# Fitting a minibinder to a 2'-5' RNA ligase family protein

A surface that mixes aromatic rings with both kinds of charge poses a chemical problem: a binder must cover the greasy patches without stranding the charged groups beside them. The site studied here, on a 2'-5' RNA ligase family protein from Actinomycetota, is such a surface.

The target sequence: MSDERPLETFVTLVLEHSDAELAEAHRELYPERIAAHIPLSLTLLYPWLPAASVTESDLHTLRSFFAGRPALDFSLTRLSTFPGGVVYAVPEPDDELRATMRALWELYPECPPYGKPGNDPAPHATLGRLEGDYAITLEEAEKRVLGLLPVRCVIHEATLMEDYEVVDRCRVRATFPLGGAARAG

The starting 63-residue minibinder: RRFGVEDRPYTRNELIDLTSDVLREGGDDEDKRRLLEHVDEKREEYFDFDLERAYRRLKRALA

This is the structural model for those sequences.
Amino acid sequence: MSDERPLETFVTLVLEHSDAELAEAHRELYPERIAAHIPLSLTLLYPWLPAASVTESDLHTLRSFFAGRPALDFSLTRLSTFPGGVVYAVPEPDDELRATMRALWELYPECPPYGKPGNDPAPHATLGRLEGDYAITLEEAEKRVLGLLPVRCVIHEATLMEDYEVVDRCRVRATFPLGGAARAG
Amino acid sequence: RRFGVEDRPYTRNELIDLTSDVLREGGDDEDKRRLLEHVDEKREEYFDFDLERAYRRLKRALA
């Protein structure tokens, strides 16, 4: 009877520790994500397997995959938006990020990004929600964040998150060390 | 419980917030189905993690 029935999983890069002030800005700009336990992050694959379907073999597969990829070294350099009210930071360079994302999608073709074969989402780090009761304007977001950029992120692990239906929150299921010297992107 | 999801355009943020409320407070299946239709339509515009998450939570709740 737990209201912690997990729905699905996703694979992300947690960026929260790269810069404390940017992490604080994210908490101010998107408190609903914080309430859902989603840290400042750059998602590699959403959704992955249903949480109940994740086996030890699947975890080993992800561990081996990420062990074969270099650590990632990129900067969040500028802001952009999605229509409808999301502001995000753009990673540059993004060559290795894109390569890692596409290789992960090929490893799990049953889990196409956003549920549709052929989707190719660009890497982005969601910072804030614009418009609405607890949102701010793009101008206010820019005033809060632009002086903090660029923020360098050197990432040595990927994170598997579980998303829970009833409690509207996420939980770390596992982490997977990246295997090499950091590479641009 | 009945939230009275309307047949009108909702914004992205309205859909996300209403989804959270309906699921937390135990909205009825009619409200969930109407909301799912709105979210399904809106999520086609771009790769929005939060809209996709709302969609998948509603589908799961109606399964």
């Amino acid at each position: 009877m737990s209201d912690e029935r997990p729905l699905e999983t996703f694979v992300t890069l947690v960026l929260e520790h790269s810069d404390a002030e940017l992490a604080e800005a994210h908490r101010e700009l998107y408190p609903e994500r914080i309430a859902a336990h989603i840290p400042l992050s750059l998602t590699l694959l959403y959704p992955w397997l249903p949480a109940a379907s994740v086996t030890e073999s699947d975890l080993h597969t992800l561990r081996s995959f990420f062990a074969g990829r270099p650590a990632l070294d990129f900067s969040l350099t500028r802001l952009s938006t999605f229509p409808g009210g999301v502001v995000y930071a753009v990673p540059e360079p993004d060559d290795e990020l894109r390569a890692t994302m596409r290789a992960l999608w090929e490893l799990y073709p049953e889990c196409p990004p956003y549920g549709k074969p052929g989707n190719d989402p660009a890497p982005h780090a969601t910072l804030g929600r614009l418009e609405g009761d607890y949102a701010i304007t793009l101008e206010e977001a820019e005033k809060r964040v632009l002086g903090l950029l660029p923020v360098r992120c050197v990432i040595h692990e990927a994170t598997l998150m579980e998303d829970y239906e009833v409690v509207d929150r996420c939980r770390v299921r596992a982490t997977f060390p990246l295997g090499g010297a950091a590479r641009a992107g | 419980r009945r939230f009275g999801v309307e047949d009108r355009p909702y914004t992205r943020n309205e859909l996300i917030d209403l989804t959270s409320d309906v699921l937390r407070e135990g909205g009825d299946d009619e409200d969930k189905r109407r909301l799912l239709e709105h979210v399904d339509e809106k999520r086609e515009e771009y790769f929005d993690f939060d809209l996709e998450r709302a969609y998948r939570r509603l589908k799961r709740a109606l399964a």

Every structure and outcome below is computed, with the predicted interface as the basis for judgment, and nothing is measured. Each step makes one or more swaps in the binder and compares the result with the best design so far.

## Helix 2 and the central contacts

Binder K32, in helix 2, has no lasting contact with the target. Should K32L be considered a downgrade from the starting design?

No, it is a predicted upgrade, and L32 is carried forward. Leucine makes no lasting contact either, so the interface does not explain the gain. An effect on the binder's own fold is possible.

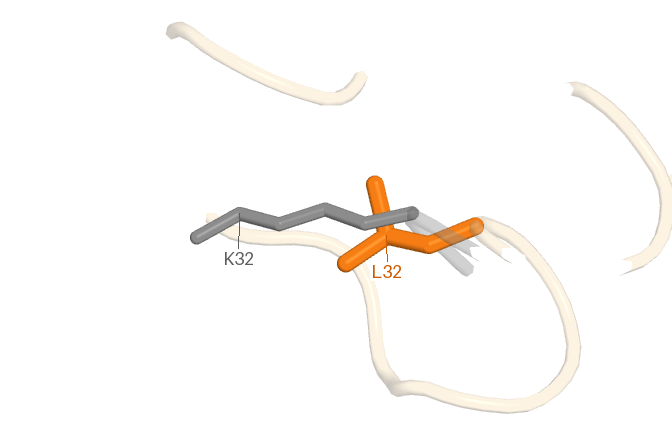
K32L, with no target residue near enough to draw; close-ups show old side chains in gray, new ones in orange and target residues in blue. Each close-up shows one of several predicted models, with close polar atoms joined by dashes; only those that persist from model to model count as bonds in the text.

The binder's loop residue F47 rests against target Y114, N119 and P121, while F49, in helix 3, meets target F10, I38 and Y46. L32 lies off the interface. Does L32A+F47D+F49P undermine what the design already does well?

Yes, predicted binding weakens. D47 gains a salt bridge to target K116 and a hydrogen bond to N119, but P49 loses target F10 and I38. Giving up that hydrophobic contact may outweigh the new bonds, though no swap is isolated here.

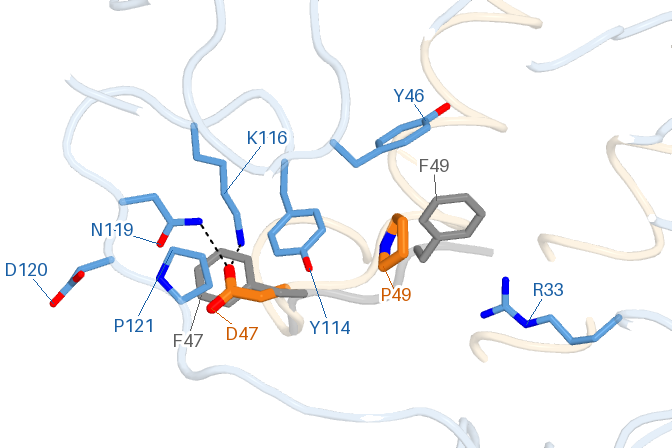
F47D and F49P with target Y46, Y114, K116, N119 and P121.

Binder E52, in helix 3, lies against target Y46 and Y114. If you were deciding whether to order E52D, should you expect better or worse binding?

Much worse, the prediction says. Aspartate still touches both rings, but the binder's own Y46 loses its contact with target F82 and its hydrogen bond to the P83 backbone. The charge is unchanged, so glutamate's extra length probably helps seat the binder.

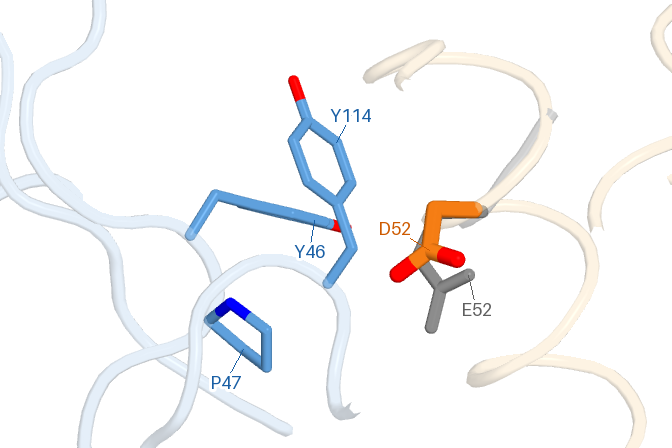
E52D with target Y46, P47 and Y114.

Binder D17, in helix 1, forms a salt bridge with target R129 and sits near the like-charged E32. Pair a swap there with shortening binder E52, the tyrosine contact. Which is predicted to bind more tightly, D17E+E52D or the best design so far?

The best design so far, by a wide margin. The variant cannot be placed reliably on the target. E52D is very costly alone, so this says little about D17E.

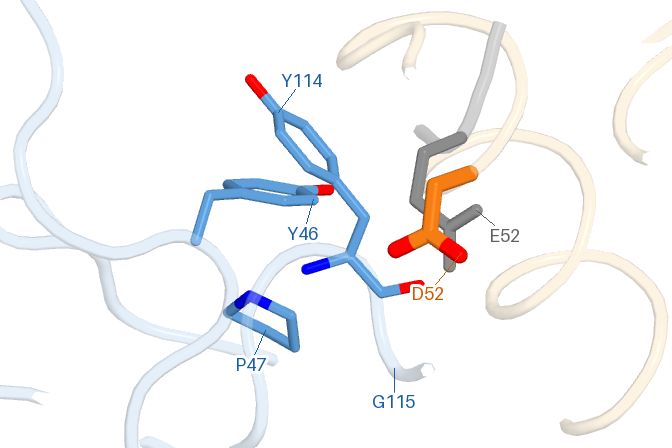
E52D with target Y46, P47, Y114 and G115.

## Polar contacts along the helices

Binder R12, in helix 1, hydrogen-bonds to target Y30 and touches G84 and V86, close to the positive R129. Is R12F a downgrade?

Yes, a predicted downgrade. Phenylalanine touches target G85 and V86 but cannot make the Y30 bond, and binder N13 loses its bond to the target's L130 backbone. Those polar links seem to be worth more than relief from the nearby like charge.

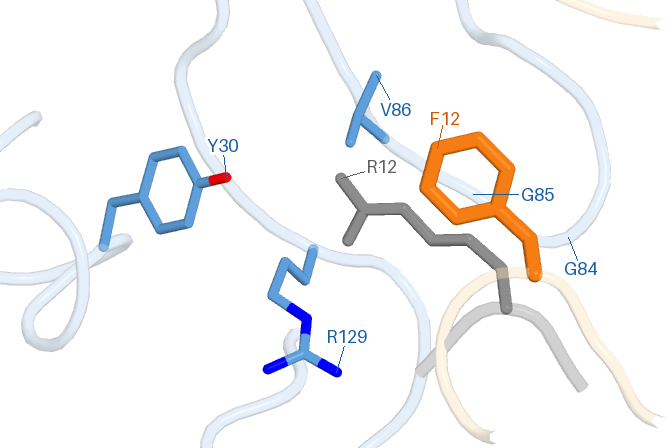
R12F with target Y30, G84, G85, V86 and R129.

In helix 3, binder D50 bonds to target Y30 and R33, and binder R53 forms salt bridges with target D163 and D168. Does D50E+R53W undermine the design?

No, it builds on it in the prediction, and both swaps are carried forward. E50 keeps the same partners, while W53 hydrogen-bonds to target D163 and leans on D168. Binder R57 gains contact with target L7 and salt bridges to E8 and D163. That rearrangement may help, but neither swap can be credited alone.

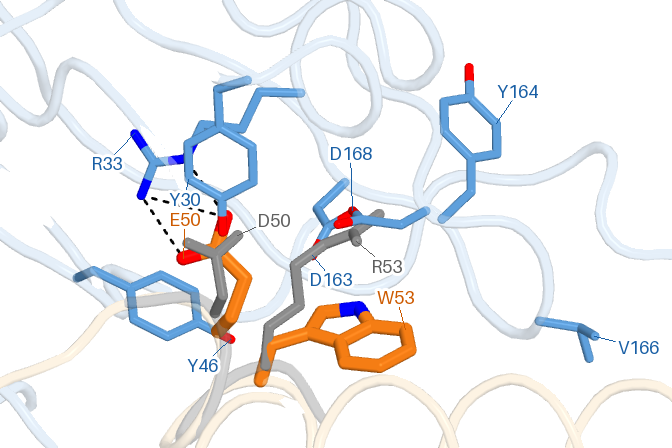
D50E and R53W with target Y30, R33, D163 and D168.

Binder D17 pairs with target R129, E44 in helix 2 pairs with target K116, and loop residue D48 grazes target F82, V86 and Y114. Would an order for D17E+E44D+D48E be expected to deliver a better or a worse binder?

A far worse one, with no dependable modelled position on the target. Every charge is preserved, which suggests that side-chain reach or shape matters in at least one of these places.

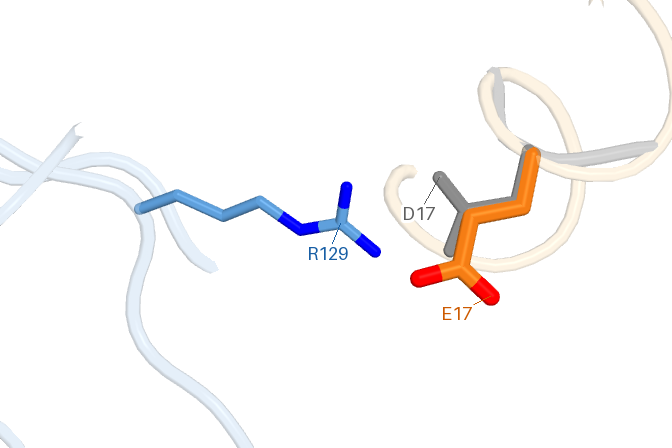
D17E beside target R129, with the variant laid onto the earlier design's pose.

## The binder's loop and its flanks

The binder's loop residue Y46 lies against target F82 and P83 and hydrogen-bonds to the P83 backbone. Binder F47 covers target Y114, N119 and P121, and E44 pairs with target K116. Between E44N+Y46E+F47L and the best design so far, which should bind more tightly?

The best design so far is strongly favored in the prediction. Binder N44 only brushes target K116, E46 only skims P83 and G84, and L47 loses P121. Several attachments loosen together, which probably accounts for the size of the drop.

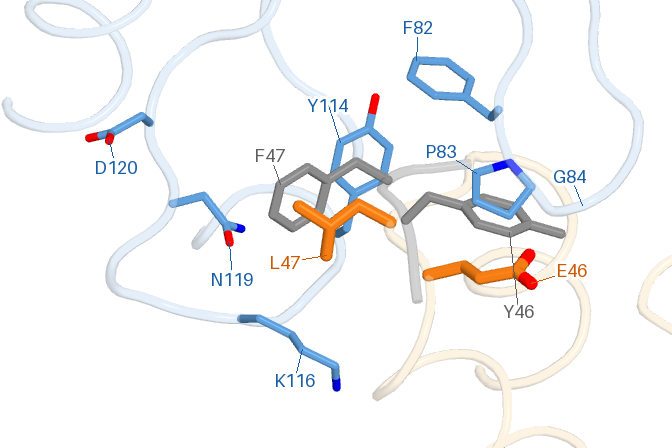
Y46E and F47L with target F82, P83, G84, Y114 and N119.

In helix 3, binder R56 touches target Y46 and P47 and pairs with E8, while binder R57 touches target L7 and pairs with E8 and D163. Binder E44 pairs with target K116. Should E44R+R56T+R57Q count as a downgrade?

Yes, a large predicted one, and no convincing complex emerges. Plausibly, the swaps strip positive charge from beside the target's acids while placing it near K116.

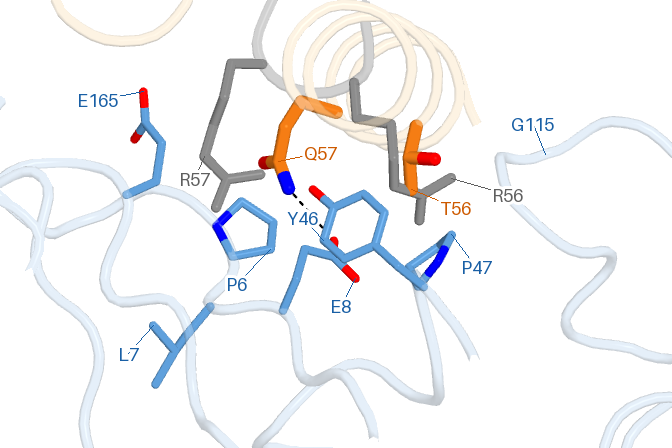
R56T and R57Q with target L7, E8, Y46, P47 and E165.

Binder Y46 engages target F82 and P83, including the P83 backbone. Does Y46L by itself undermine the design?

Yes, modelled binding falls. Leucine makes only glancing contact with both residues and loses the hydrogen bond, and binder E50 loses its salt bridge to target R33. Hydrophobicity alone appears insufficient where tyrosine offers both a broad ring and a hydroxyl.

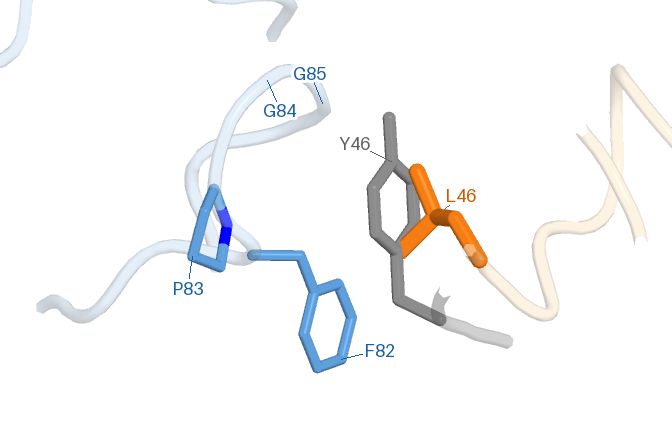
Y46L with target F82, P83, G84 and G85.

Binder R12 bonds to target Y30, F47 covers target Y114, N119 and P121, and E52 meets target Y46 and Y114. Before ordering R12Y+F47V+E52L, would you predict a gain or a loss?

The computed result is a large loss, with no trustworthy placement. Binder positions 12 and 52 have each proved sensitive alone, so either could contribute, as could the smaller side chain at 47.

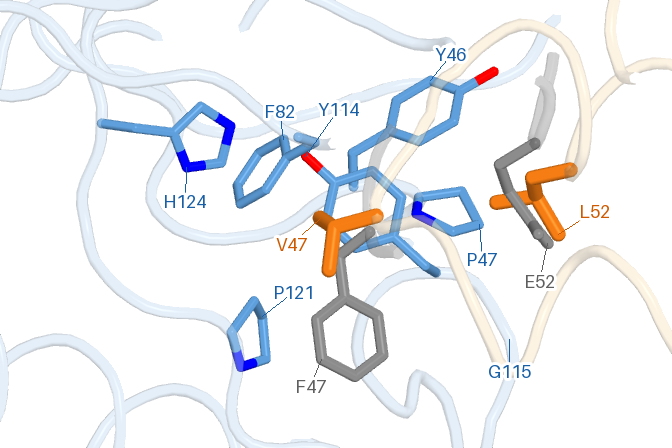
F47V and E52L with target Y46, Y114, P121 and H124.

## Helix 3 and its partners

Binder F49 sits against target F10 and Y46, and binder R56 spans target E8, Y46 and P47. Which is the tighter predicted binder, F49W+R56N or the best design so far?

The best design so far, and by a lot. The variant's position is uncertain. Tryptophan may be too bulky for the site, and asparagine cannot form arginine's salt bridge, but the two effects cannot be separated.

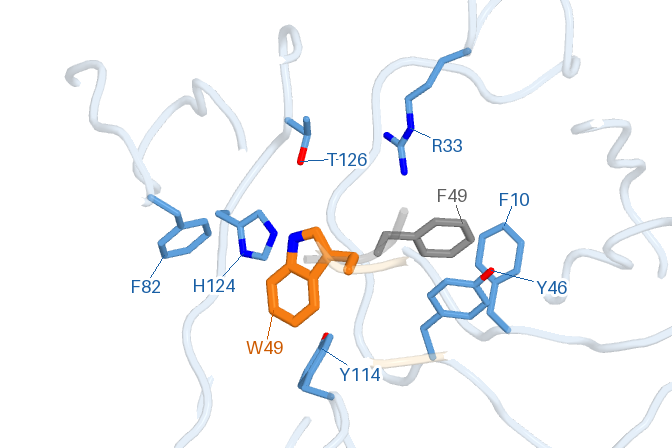
F49W with target F10, Y46, F82, Y114 and H124.

Binder E44 pairs with target K116, and binder R57 meets target L7, E8 and D163. Is E44L+R57Y a downgrade?

Yes, the predicted drop is steep, and no reliable bound arrangement is found. Both swaps remove a charge that has an opposite partner on the target, and added hydrophobic surface apparently fails to compensate.

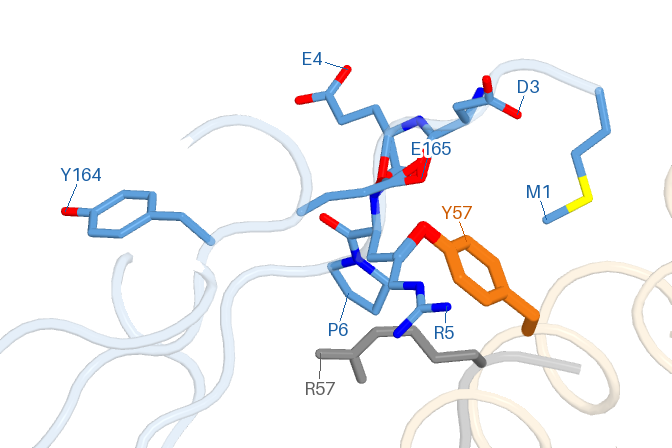
R57Y with target E4, R5, P6, Y164 and E165.

Binder R43, in helix 2, just brushes target Y114. Binder E52 lies against target Y46 and Y114, and R57 pairs with target E8 and D163. Does R43I+E52K+R57G undermine the design?

Yes, severely in the prediction, which cannot settle where the variant sits. Reversing the charge at sensitive position 52 could be responsible, as could glycine, which removes salt bridges and tends to loosen helices.

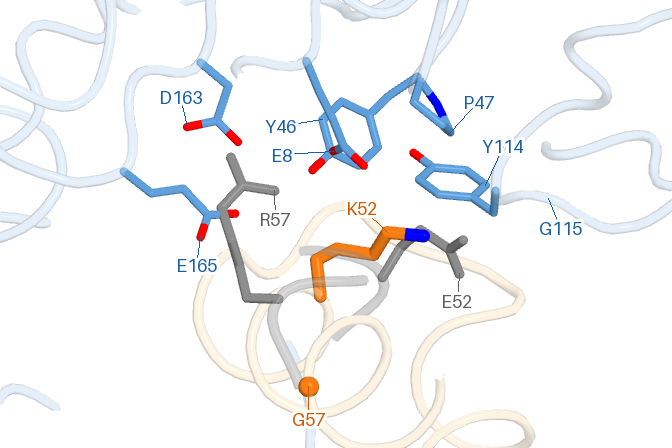
E52K and R57G with target E8, Y46, Y114, D163 and E165.

Binder D17 pairs with target R129, and binder R56 pairs with target E8 while touching Y46 and P47. If you ordered D17K+R56P, should you expect binding to rise or fall?

It is predicted to fall sharply, with no credible docking arrangement. Lysine would face a like charge, and proline would both remove a salt bridge and strain helix 3. Either might be enough.

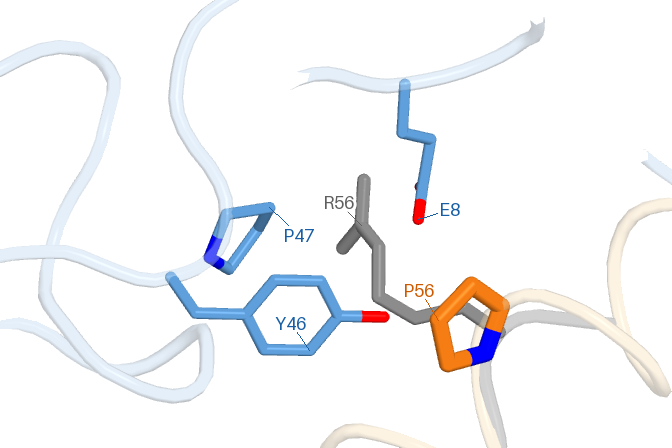
R56P with target E8, Y46 and P47, with the variant laid onto the earlier design's pose.

## Around the target's K116 loop

Binder I16, in helix 1, makes no lasting target contact. F47 covers target Y114, N119 and P121, and W53 meets target D163 and D168. Which is predicted to bind more tightly, I16V+F47D+W53R or the best design so far?

The variant, and all its swaps are carried forward. V16 stays off the interface, and R53 regains a salt bridge to target D163. D47 keeps target Y114 and P121, adding a hydrogen bond to N119, a backbone hydrogen bond to H124 and a salt bridge to K116, which binder E44 gives up. The credit cannot be divided, but F47D's earlier loss may have come from its companion swaps.

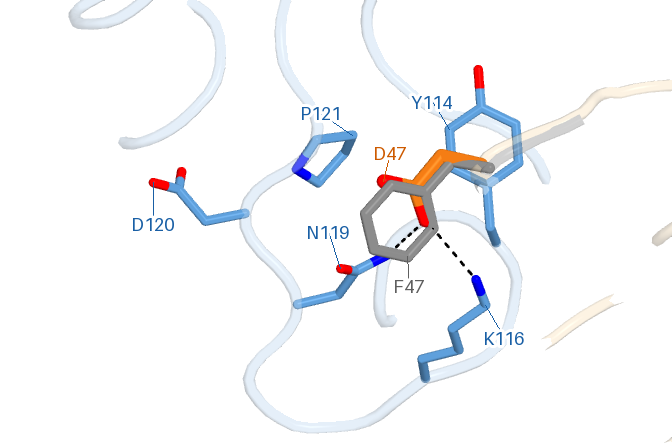
F47D with target Y114, K116, N119, D120 and P121.

Binder D47 now engages target Y114, K116, N119, P121 and H124. Should D47Y be considered a downgrade?

Yes, a predicted downgrade. Tyrosine still touches target Y114 and P121 and hydrogen-bonds to N119, but the K116 and H124 links disappear. This isolated swap suggests that a small acid suits the spot better than a ring.

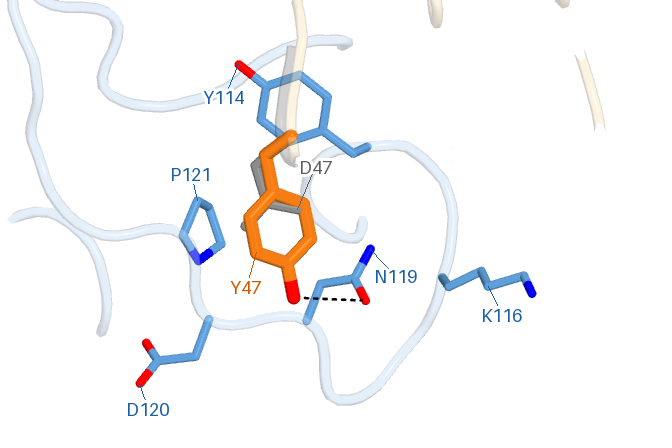
D47Y with target Y114, K116, N119, D120 and P121.

The backbone of binder R43 hydrogen-bonds to target K116. Does R43D undermine the design?

Yes, predicted binding drops. The backbone bond survives, so local contacts do not explain the loss. Farther away, binder R12 loses its bond to target Y30 and binder N13 shifts from the L130 backbone to that of E131, hinting at a subtly altered fit.

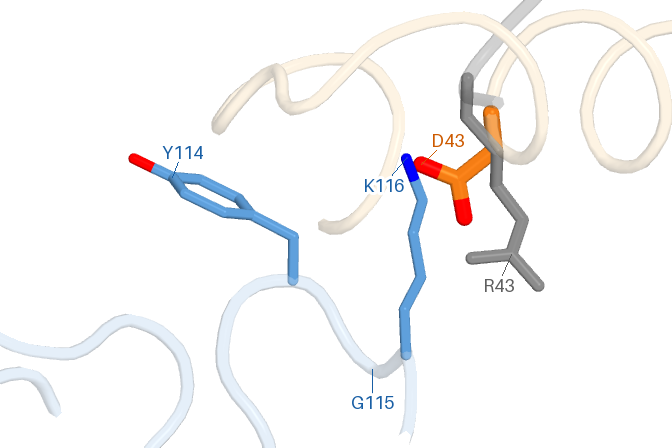
R43D with target Y114, G115 and K116.

## What this target wants

The best design overall comes from the I16V+F47D+W53R step. It differs from the start by I16V+K32L+F47D+D50E, is predicted to bind far better, and has a confidently modelled interface.

Its sequence: RRFGVEDRPYTRNELVDLTSDVLREGGDDEDLRRLLEHVDEKREEYDDFELERAYRRLKRALA

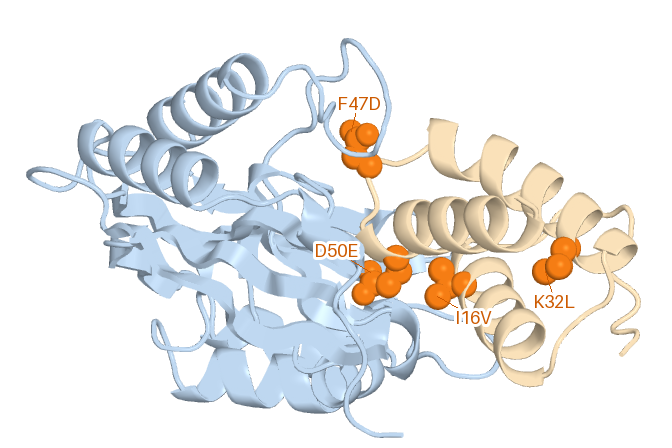
The final complex, with the target in pale blue, the binder in pale orange and side chains that differ from the start as orange spheres.

In the binder's loop, the predictions favor tyrosine at 46 against target F82 and P83, and aspartate at 47 beside target K116 and N119. In helix 3 they favor glutamate at 52, against target Y46 and Y114. In helix 1, arginine at 12 reaches target Y30, while N13 bonds to the target's backbone. Arginine at 43 and leucine at 32 are also favored, for less obvious reasons.

Combined swaps give weaker support for phenylalanine at binder position 49 against target F10 and Y46, aspartate at 17 opposite target R129, and arginines at 56 and 57 facing the acidic patch around target E8 and E165. Binder R53 and R60 also pair with that patch, although a design with tryptophan at 53 fares well too.

The predictions argue against shortening binder E52, replacing Y46 with a non-aromatic side chain, stripping the positive charges from helix 3, or putting proline or glycine in that helix. They also give no support to the idea that a swap is safe merely because it keeps the charge or adds hydrophobic surface.